User: I'm looking at an 80-residue minibinder against a DNA-binding transcriptional regulator of the ArsR family, possibly just one domain of it. How does the starting design sit?
Target: MASTFAVLADPHRREILDVLRAGERPVNDLVDWLALTQPAVSKHLRVLREAGLVEVRRDAQRRLYRLRAEPLAEVDAWLAPYRRMWERSLDALEERLDGMDG
Starting binder: PSELEEILDELLEDVKDLVSPKITSRQEKYAARIISMIKEAEKEGSEESRKKREELEEAMEILMEITLQIKEFFEELASQ

Here is the predicted structure of the unmutated complex.
Amino acid sequence: MASTFAVLADPHRREILDVLRAGERPVNDLVDWLALTQPAVSKHLRVLREAGLVEVRRDAQRRLYRLRAEPLAEVDAWLAPYRRMWERSLDALEERLDGMDG
Amino acid sequence: PSELEEILDELLEDVKDLVSPKITSRQEKYAARIISMIKEAEKEGSEESRKKREELEEAMEILMEITLQIKEFFEELASQ
Repeated sequence: MASTFAVLADPHRREILDVLRAGERPVNDLVDWLALTQPAVSKHLRVLREAGLVEVRRDAQRRLYRLRAEPLAEVDAWLAPYRRMWERSLDALEERLDGMDG
Repeated sequence: PSELEEILDELLEDVKDLVSPKITSRQEKYAARIISMIKEAEKEGSEESRKKREELEEAMEILMEITLQIKEFFEELASQ
């Protein structure tokens, strides 16, 4: 969990995942989308793959990368109690504002 | 009020990508509501409306603290 957050802290890696959310892509498509060199994109993909956030399959002479949603769903579930805590704070703020409308 | 609005807008932009859209949407809604209520209180100019404005500025500070807590939480996680 903590190492997944460190991986996701990089904005380029988050952008790669956003592109892959729309479908699997070869490295060259990601290079074209991002303002990065191919070696830099390949390094990010290696970090993402080692963290389990993307997977690769061969399609003829190309490697296609795709998002693995399951680890992201686990991070989302882990965040849920913190989200509920913040929602309760916002609920208290709303009650305060509602009391001012009287 | 313009200074508070500007600071809050910067904080909300800082956390926009870090939390769920549901929480961000509520933060934006309450910020807009507080700002609107402050502007209405400023039009009245009575002692009652001045006290209401002070309470609304406190509500804005609470919203800013919640936003800062979220930002600091994710920054702490990213540093580990």

Reply: It lays its second and third helices against the target, mostly along the helical stretch from W78 to M100. In helix 2, I23 touches the target's R83, W86 and E87, R26 pairs with D91, Y30 reaches L90, L93 and E94, and R33 pairs with D98 and D101. In helix 3, E58 pairs with R96, I62 and L63 meet L93, and F73, F74 and L77 cover a greasy patch around W78, L79 and W86. All of this is computed, not measured: the structures are models, and each change in binding reflects how a structure prediction model scores that variant's interface.

User: The first round makes two mutations in helix 3, E58W and I70V. E58 holds a salt bridge with the target's R96, and I70 rests on W86. Would the binder bind better or worse after E58W plus I70V?

Reply: Much worse, by the prediction, so the start remains the running best. The model no longer places the binder dependably, which leaves no new contacts to read. W58 cannot offer R96 a negative charge, a likely part of the problem, but the pair doesn't show how much V70 contributes.

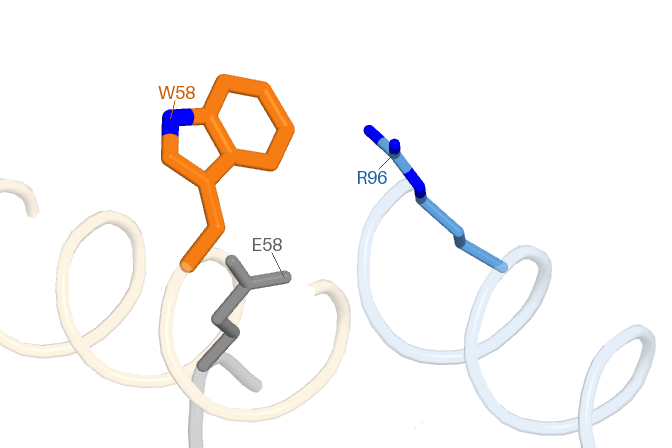
Close-up of E58W, with the old side chain in gray, the new one in orange and the target's R96 in blue. Each close-up shows one of several predicted models, with close polar atoms joined by dashes; some don't hold up in repeat predictions, and the text doesn't count them.

User: The next round, again from the start, pairs Q27R in helix 2 with I70Y in helix 3. Q27 lies against the target's L90, and I70 against W86. I'd welcome your opinion on whether Q27R plus I70Y pushes the affinity up or down.

Reply: Down, and by a large margin, in the model's estimate. The running best is unchanged. Again the binder has no reliable placement. R27 brings a charge towards greasy L90 and Y70 is bulkier than isoleucine; either could hurt, and the round can't separate them.

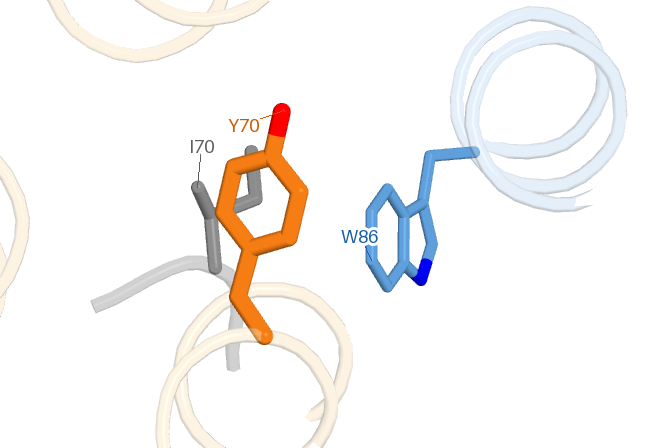
Close-up of I70Y beside the target's W86.

User: Now a single mutation, A59Q, in helix 3. A59 only grazes the target's L93, R96 and L97. Is A59Q expected to increase the affinity of the binder for the target?

Reply: No; a decrease is expected, and the start stays in front. Q59 does lie against R96 and L97, but its neighbours pay: E58 loses its salt bridge with R96, I62 loses L93, and I23 loses W86. The longer side chain probably crowds a spot that suits a small one.

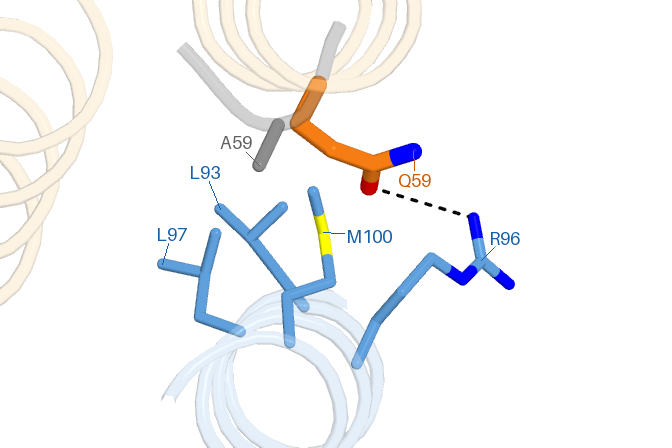
Close-up of A59Q with the target's L93, R96, L97 and M100.

User: E55S is next, also in helix 3 and also on the start. E55 touches the target's M100. Does E55S leave the binding affinity of the binder intact?

Reply: Yes, the predicted affinity is about the same, so the mutation isn't carried forward. S55 still touches M100. That residue is uncharged, so it probably has little use for the glutamate's charge.

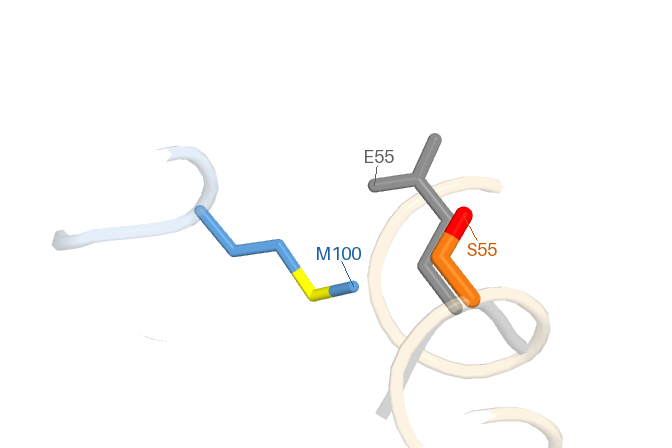
Close-up of E55S beside the target's M100.

User: This round adds two aromatics to the start, L18F and A78F. L18 sits in the loop before helix 2 with no steady contact, and A78, near the end of helix 3, only skims the target's F5, A6 and A9. How should the L18F plus A78F variant be ranked against the running best in binding the target?

Reply: Above it, according to the prediction, so both mutations are carried forward. F18 now reaches the target's L8, R14 and L79, and its backbone hydrogen-bonds to R83. F78 lies on F5 and A9. The backbones of D14 and V19 also gain hydrogen bonds, to R14 and R83. Large aromatic rings probably cover greasy surface that was left open, though the round doesn't say which one matters more.

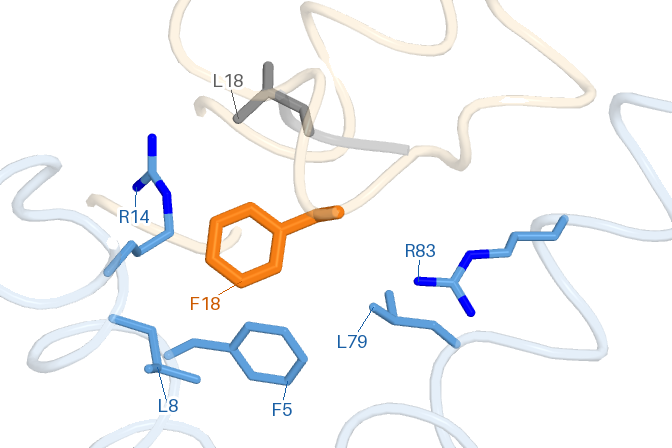
Close-up of L18F with the target's F5, L8, R14, L79 and R83.

User: On that new running best, D14N is combined with I70M. D14, in the loop between helices 1 and 2, makes a backbone hydrogen bond to the target's R14, and I70 still rests on W86. Is binding better after D14N plus I70M, or not?

Reply: Not; it's worse, as modelled, and neither mutation is kept. M70 still touches W86, but N14 has no steady contact. F18 loses L79, and the backbone bonds from F18 and V19 to R83 disappear. The weakened loop fits the drop, but the contacts don't reveal which mutation causes it.

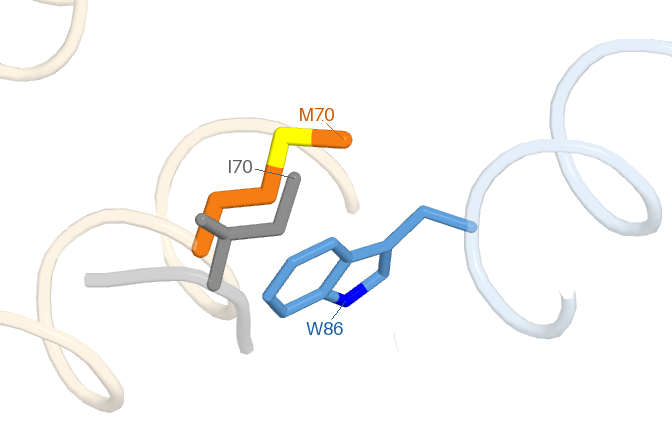
Close-up of I70M beside the target's W86.

User: D14N comes back in the following round, this time with A59I. D14 has that same backbone bond to the target's R14, and A59 still only grazes L93, R96 and L97. Would the binder bind better or worse after D14N plus A59I?

Reply: Worse, apparently, going by the prediction, and the running best holds. I59 settles against L93, R96 and L97, and E55 gains a salt bridge with R96. But N14 has no steady contact, and F18 lets go of L8, R14 and L79. Losing that aromatic contact probably costs more than the new ones repay, whichever mutation is behind it.

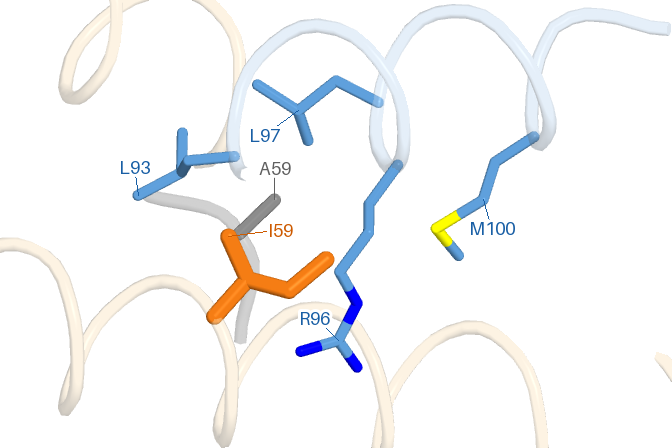
Close-up of A59I with the target's L93, R96, L97 and M100.

User: D14N appears once more, now with R26Q in helix 2. R26 touches the target's L90 and forms a salt bridge with D91. I'd welcome your opinion on whether D14N plus R26Q pushes the affinity up or down.

Reply: Up, in the prediction, and both mutations are carried forward. N14 just grazes R14. Q26 stays on L90 and swaps the salt bridge for a hydrogen bond to D91. Nearby, K22 now pairs with D91, S20 hydrogen-bonds to E87, and D17 touches R14, while V19, Q27 and F73 each lose a contact. K22 may be supplying the positive charge that R26 gave up. D14N is evidently tolerable in this pairing, but its own effect remains unknown.

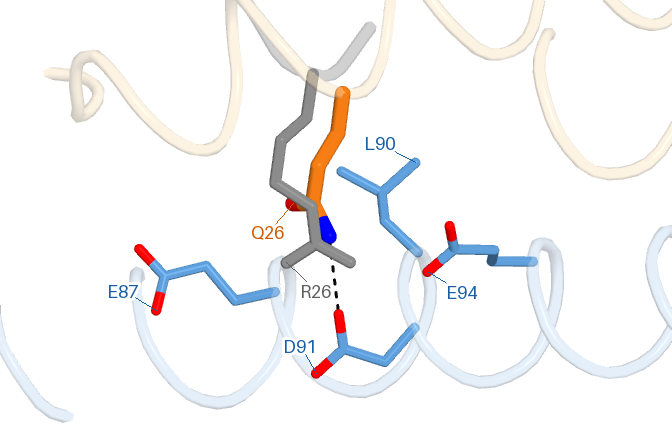
Close-up of R26Q with the target's E87, L90, D91 and E94.

User: From this new running best, I23V trims a side chain at the start of helix 2. I23 touches the target's R83, W86, E87 and L90. Is I23V expected to increase the affinity of the binder for the target?

Reply: No; a decrease is expected, so I23 stays. V23 keeps E87 and L90 but no longer reaches R83 or W86. Elsewhere D17 loses R14, R33 loses its bond to the backbone of L97, and M37 loses M100. Valine is probably just too short here.

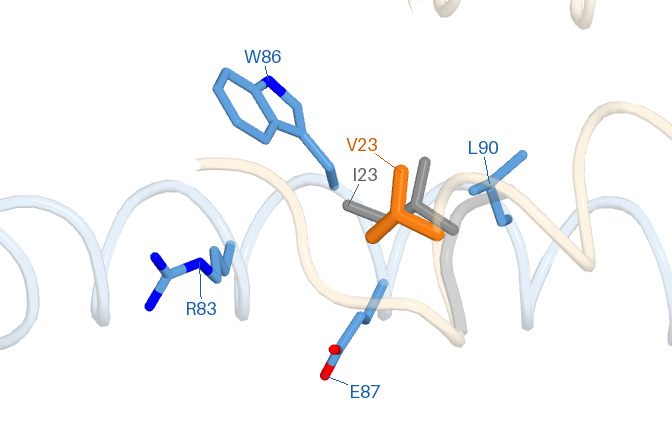
Close-up of I23V with the target's R83, W86, E87 and L90.

User: The same position gets a polar side chain next, I23Q, replacing the same four contacts. Does I23Q leave the binding affinity of the binder intact?

Reply: No, the predicted affinity drops sharply, and the running best stands. Q23 has no steady contact and the whole binder shifts. D9 pairs with the target's R21 and F78 meets F5, but D17 loses R14 and F18 loses L8. A polar group is probably a poor substitute for a greasy one against W86 and L90.

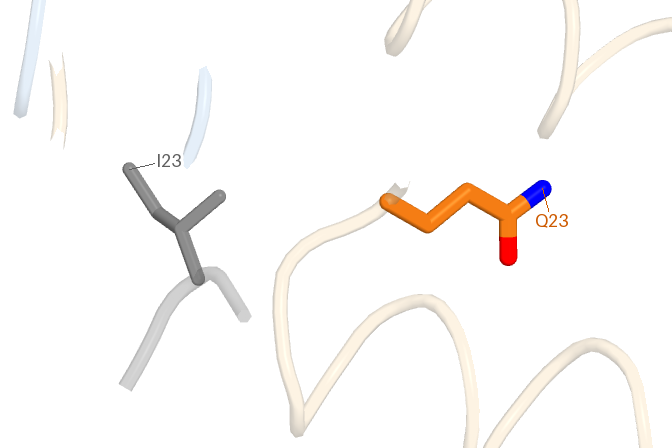
Close-up of I23Q, with the old binder laid onto the new pose and no target residue close enough to be drawn.

User: Back in the loop, N14R is tried alone. The binder's N14 only grazes the target's own R14. How should the N14R variant be ranked against the running best in binding the target?

Reply: Below it, the model suggests, so N14 stays. The new arginine finds no steady contact. Q27 regains L90 and F73 regains L79, but M37 loses M100. Two positive charges would tend to repel, which may be why arginine does poorly opposite the target's R14.

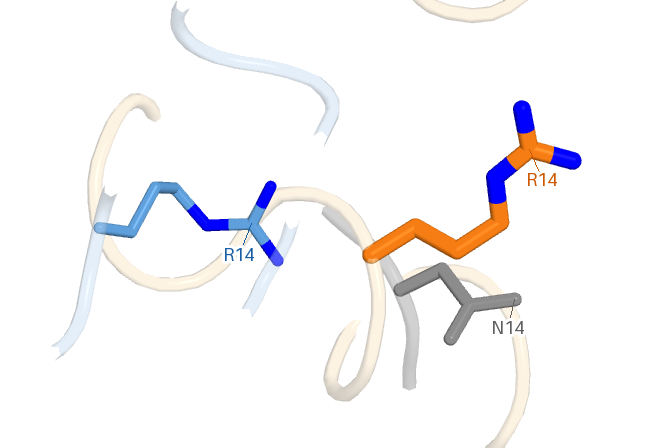
Close-up of N14R beside the target's R14.

User: The next round pairs V19Y in the loop with Y30H in helix 2. V19 just brushes the target's R83, while Y30 touches L90 and E94 and hydrogen-bonds to E94. Is binding better after V19Y plus Y30H, or not?

Reply: Not; it's far worse in the prediction, and the running best is unchanged. H30 touches L90, L93 and E94 but bonds to L90's backbone instead of to E94. Y19 has no steady contact. D17 loses R14 and F18 loses L8, while I7 and L8 in helix 1 touch D76, L67 and L72. The lost bond to E94 may matter, but the two mutations can't be told apart.

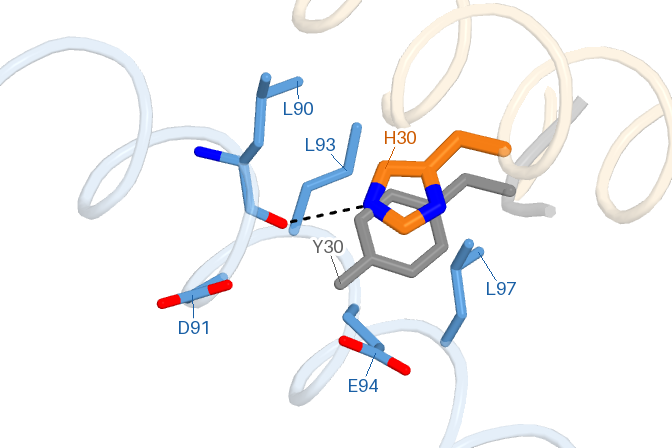
Close-up of Y30H with the target's L90, D91, L93, E94 and L97.

User: V19W is now combined with F73R in helix 3. V19 brushes the target's R83 as before, and F73 sits against W78, Y82 and W86. Would the binder bind better or worse after V19W plus F73R?

Reply: Much worse, as predicted, and nothing is carried forward. The binder again has no dependable placement, so there are no new contacts to describe. A charged arginine is probably a bad fit among those aromatic residues, though V19W may share the blame.

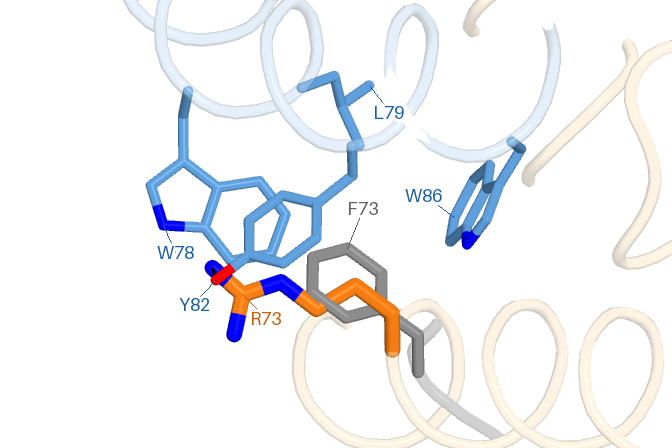
Close-up of F73R with the target's W78, L79, Y82 and W86.

User: Q26V revisits helix 2 by itself. Q26 touches the target's L90 and hydrogen-bonds to D91. I'd welcome your opinion on whether Q26V pushes the affinity up or down.

Reply: Down, and steeply, in the model's view, so Q26 stays. V26 has no steady contact and the binder shifts: L8, D9 and L11 meet A69, R21 and D76, while D17 loses R14 and F18 loses L8. Valine's side chain cannot hydrogen-bond to D91, which probably contributes.

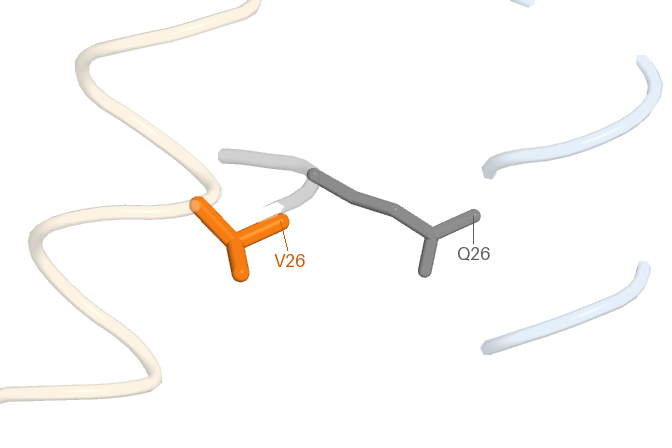
Close-up of Q26V, with the old binder laid onto the new pose and no target residue close enough to be drawn.

User: R33Q removes a charge further along helix 2. R33 touches the target's L97, bonds to its backbone, and forms salt bridges with D98 and D101. Is R33Q expected to increase the affinity of the binder for the target?

Reply: No; no real change is expected, and the running best keeps R33. Q33 still touches L97 but loses both salt bridges. Q27 regains L90, Y30 reaches L97 and F78 meets F5, gains that may offset the lost charge pairs.

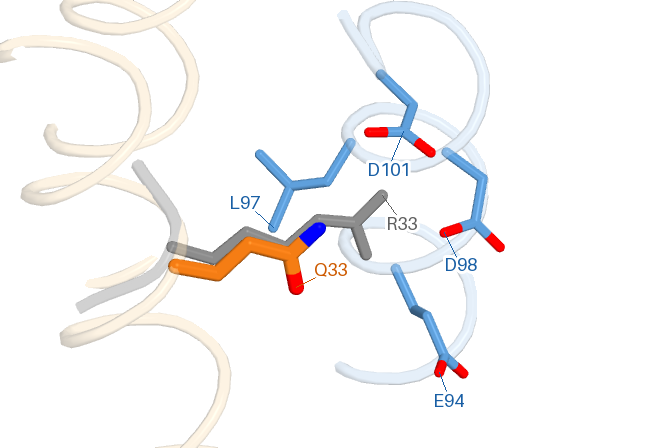
Close-up of R33Q with the target's E94, L97, D98 and D101.

User: L12M changes helix 1, where L12 has no steady contact with the target. Does L12M leave the binding affinity of the binder intact?

Reply: No, affinity actually increases, according to the prediction, and L12M is carried forward. M12 doesn't touch the target either. V19 now meets W86 and F78 meets F5, while D17 no longer lies against R14. Any benefit must be indirect, and the contacts don't explain how it arises.

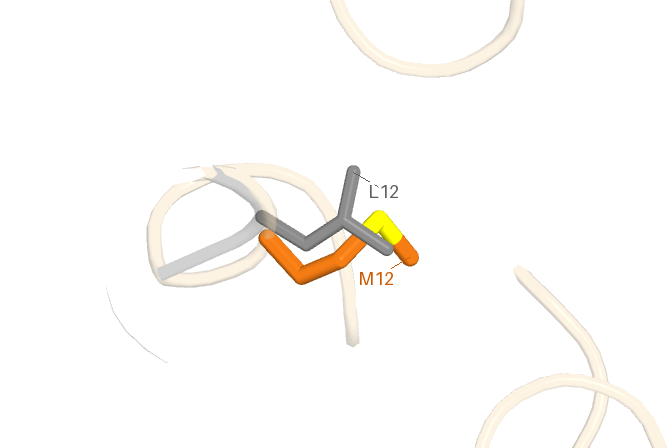
Close-up of L12M, with no target residue close enough to be drawn.

User: So where does the design end up?

Reply: The L12M variant is the overall best, predicted to bind far better than the start. It carries L12M, D14N, L18F, R26Q and A78F.
Final binder: PSELEEILDELMENVKDFVSPKITSQQEKYAARIISMIKEAEKEGSEESRKKREELEEAMEILMEITLQIKEFFEELFSQ

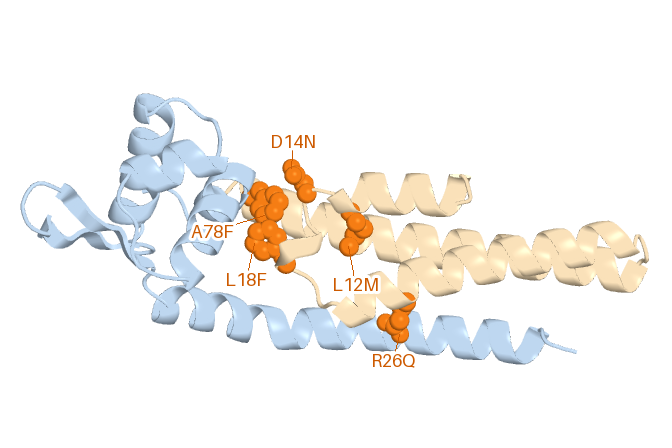
The whole final complex, with the target in pale blue, the binder in pale orange and the side chains that differ from the start as orange spheres.

User: What does this target want from a binder, then?

Reply: The predictions favor a greasy core with polar partners around it. Position 23 wants isoleucine against R83, W86, E87 and L90: valine is predicted to be worse and glutamine far worse. Phenylalanines at 18 and 78 look favorable together, covering F5, L8, A9 and L79, though neither is tested alone. Position 26 needs a side chain that can both touch L90 and bond to D91; arginine and glutamine manage it, valine doesn't.

Position 59 is best kept small, since glutamine alone looks worse, as does isoleucine alongside D14N. At 14, avoid a positive charge facing the target's R14; asparagine is acceptable in the best design, but its separate effect is unresolved. Positions 55 and 33 are forgiving, at least towards serine and glutamine.

More tentatively, keep E58 for R96, Y30 for E94, F73 for the aromatic patch and I70 for W86. Replacing them goes badly in every round, but always alongside another mutation, so those lessons are cautions rather than rules.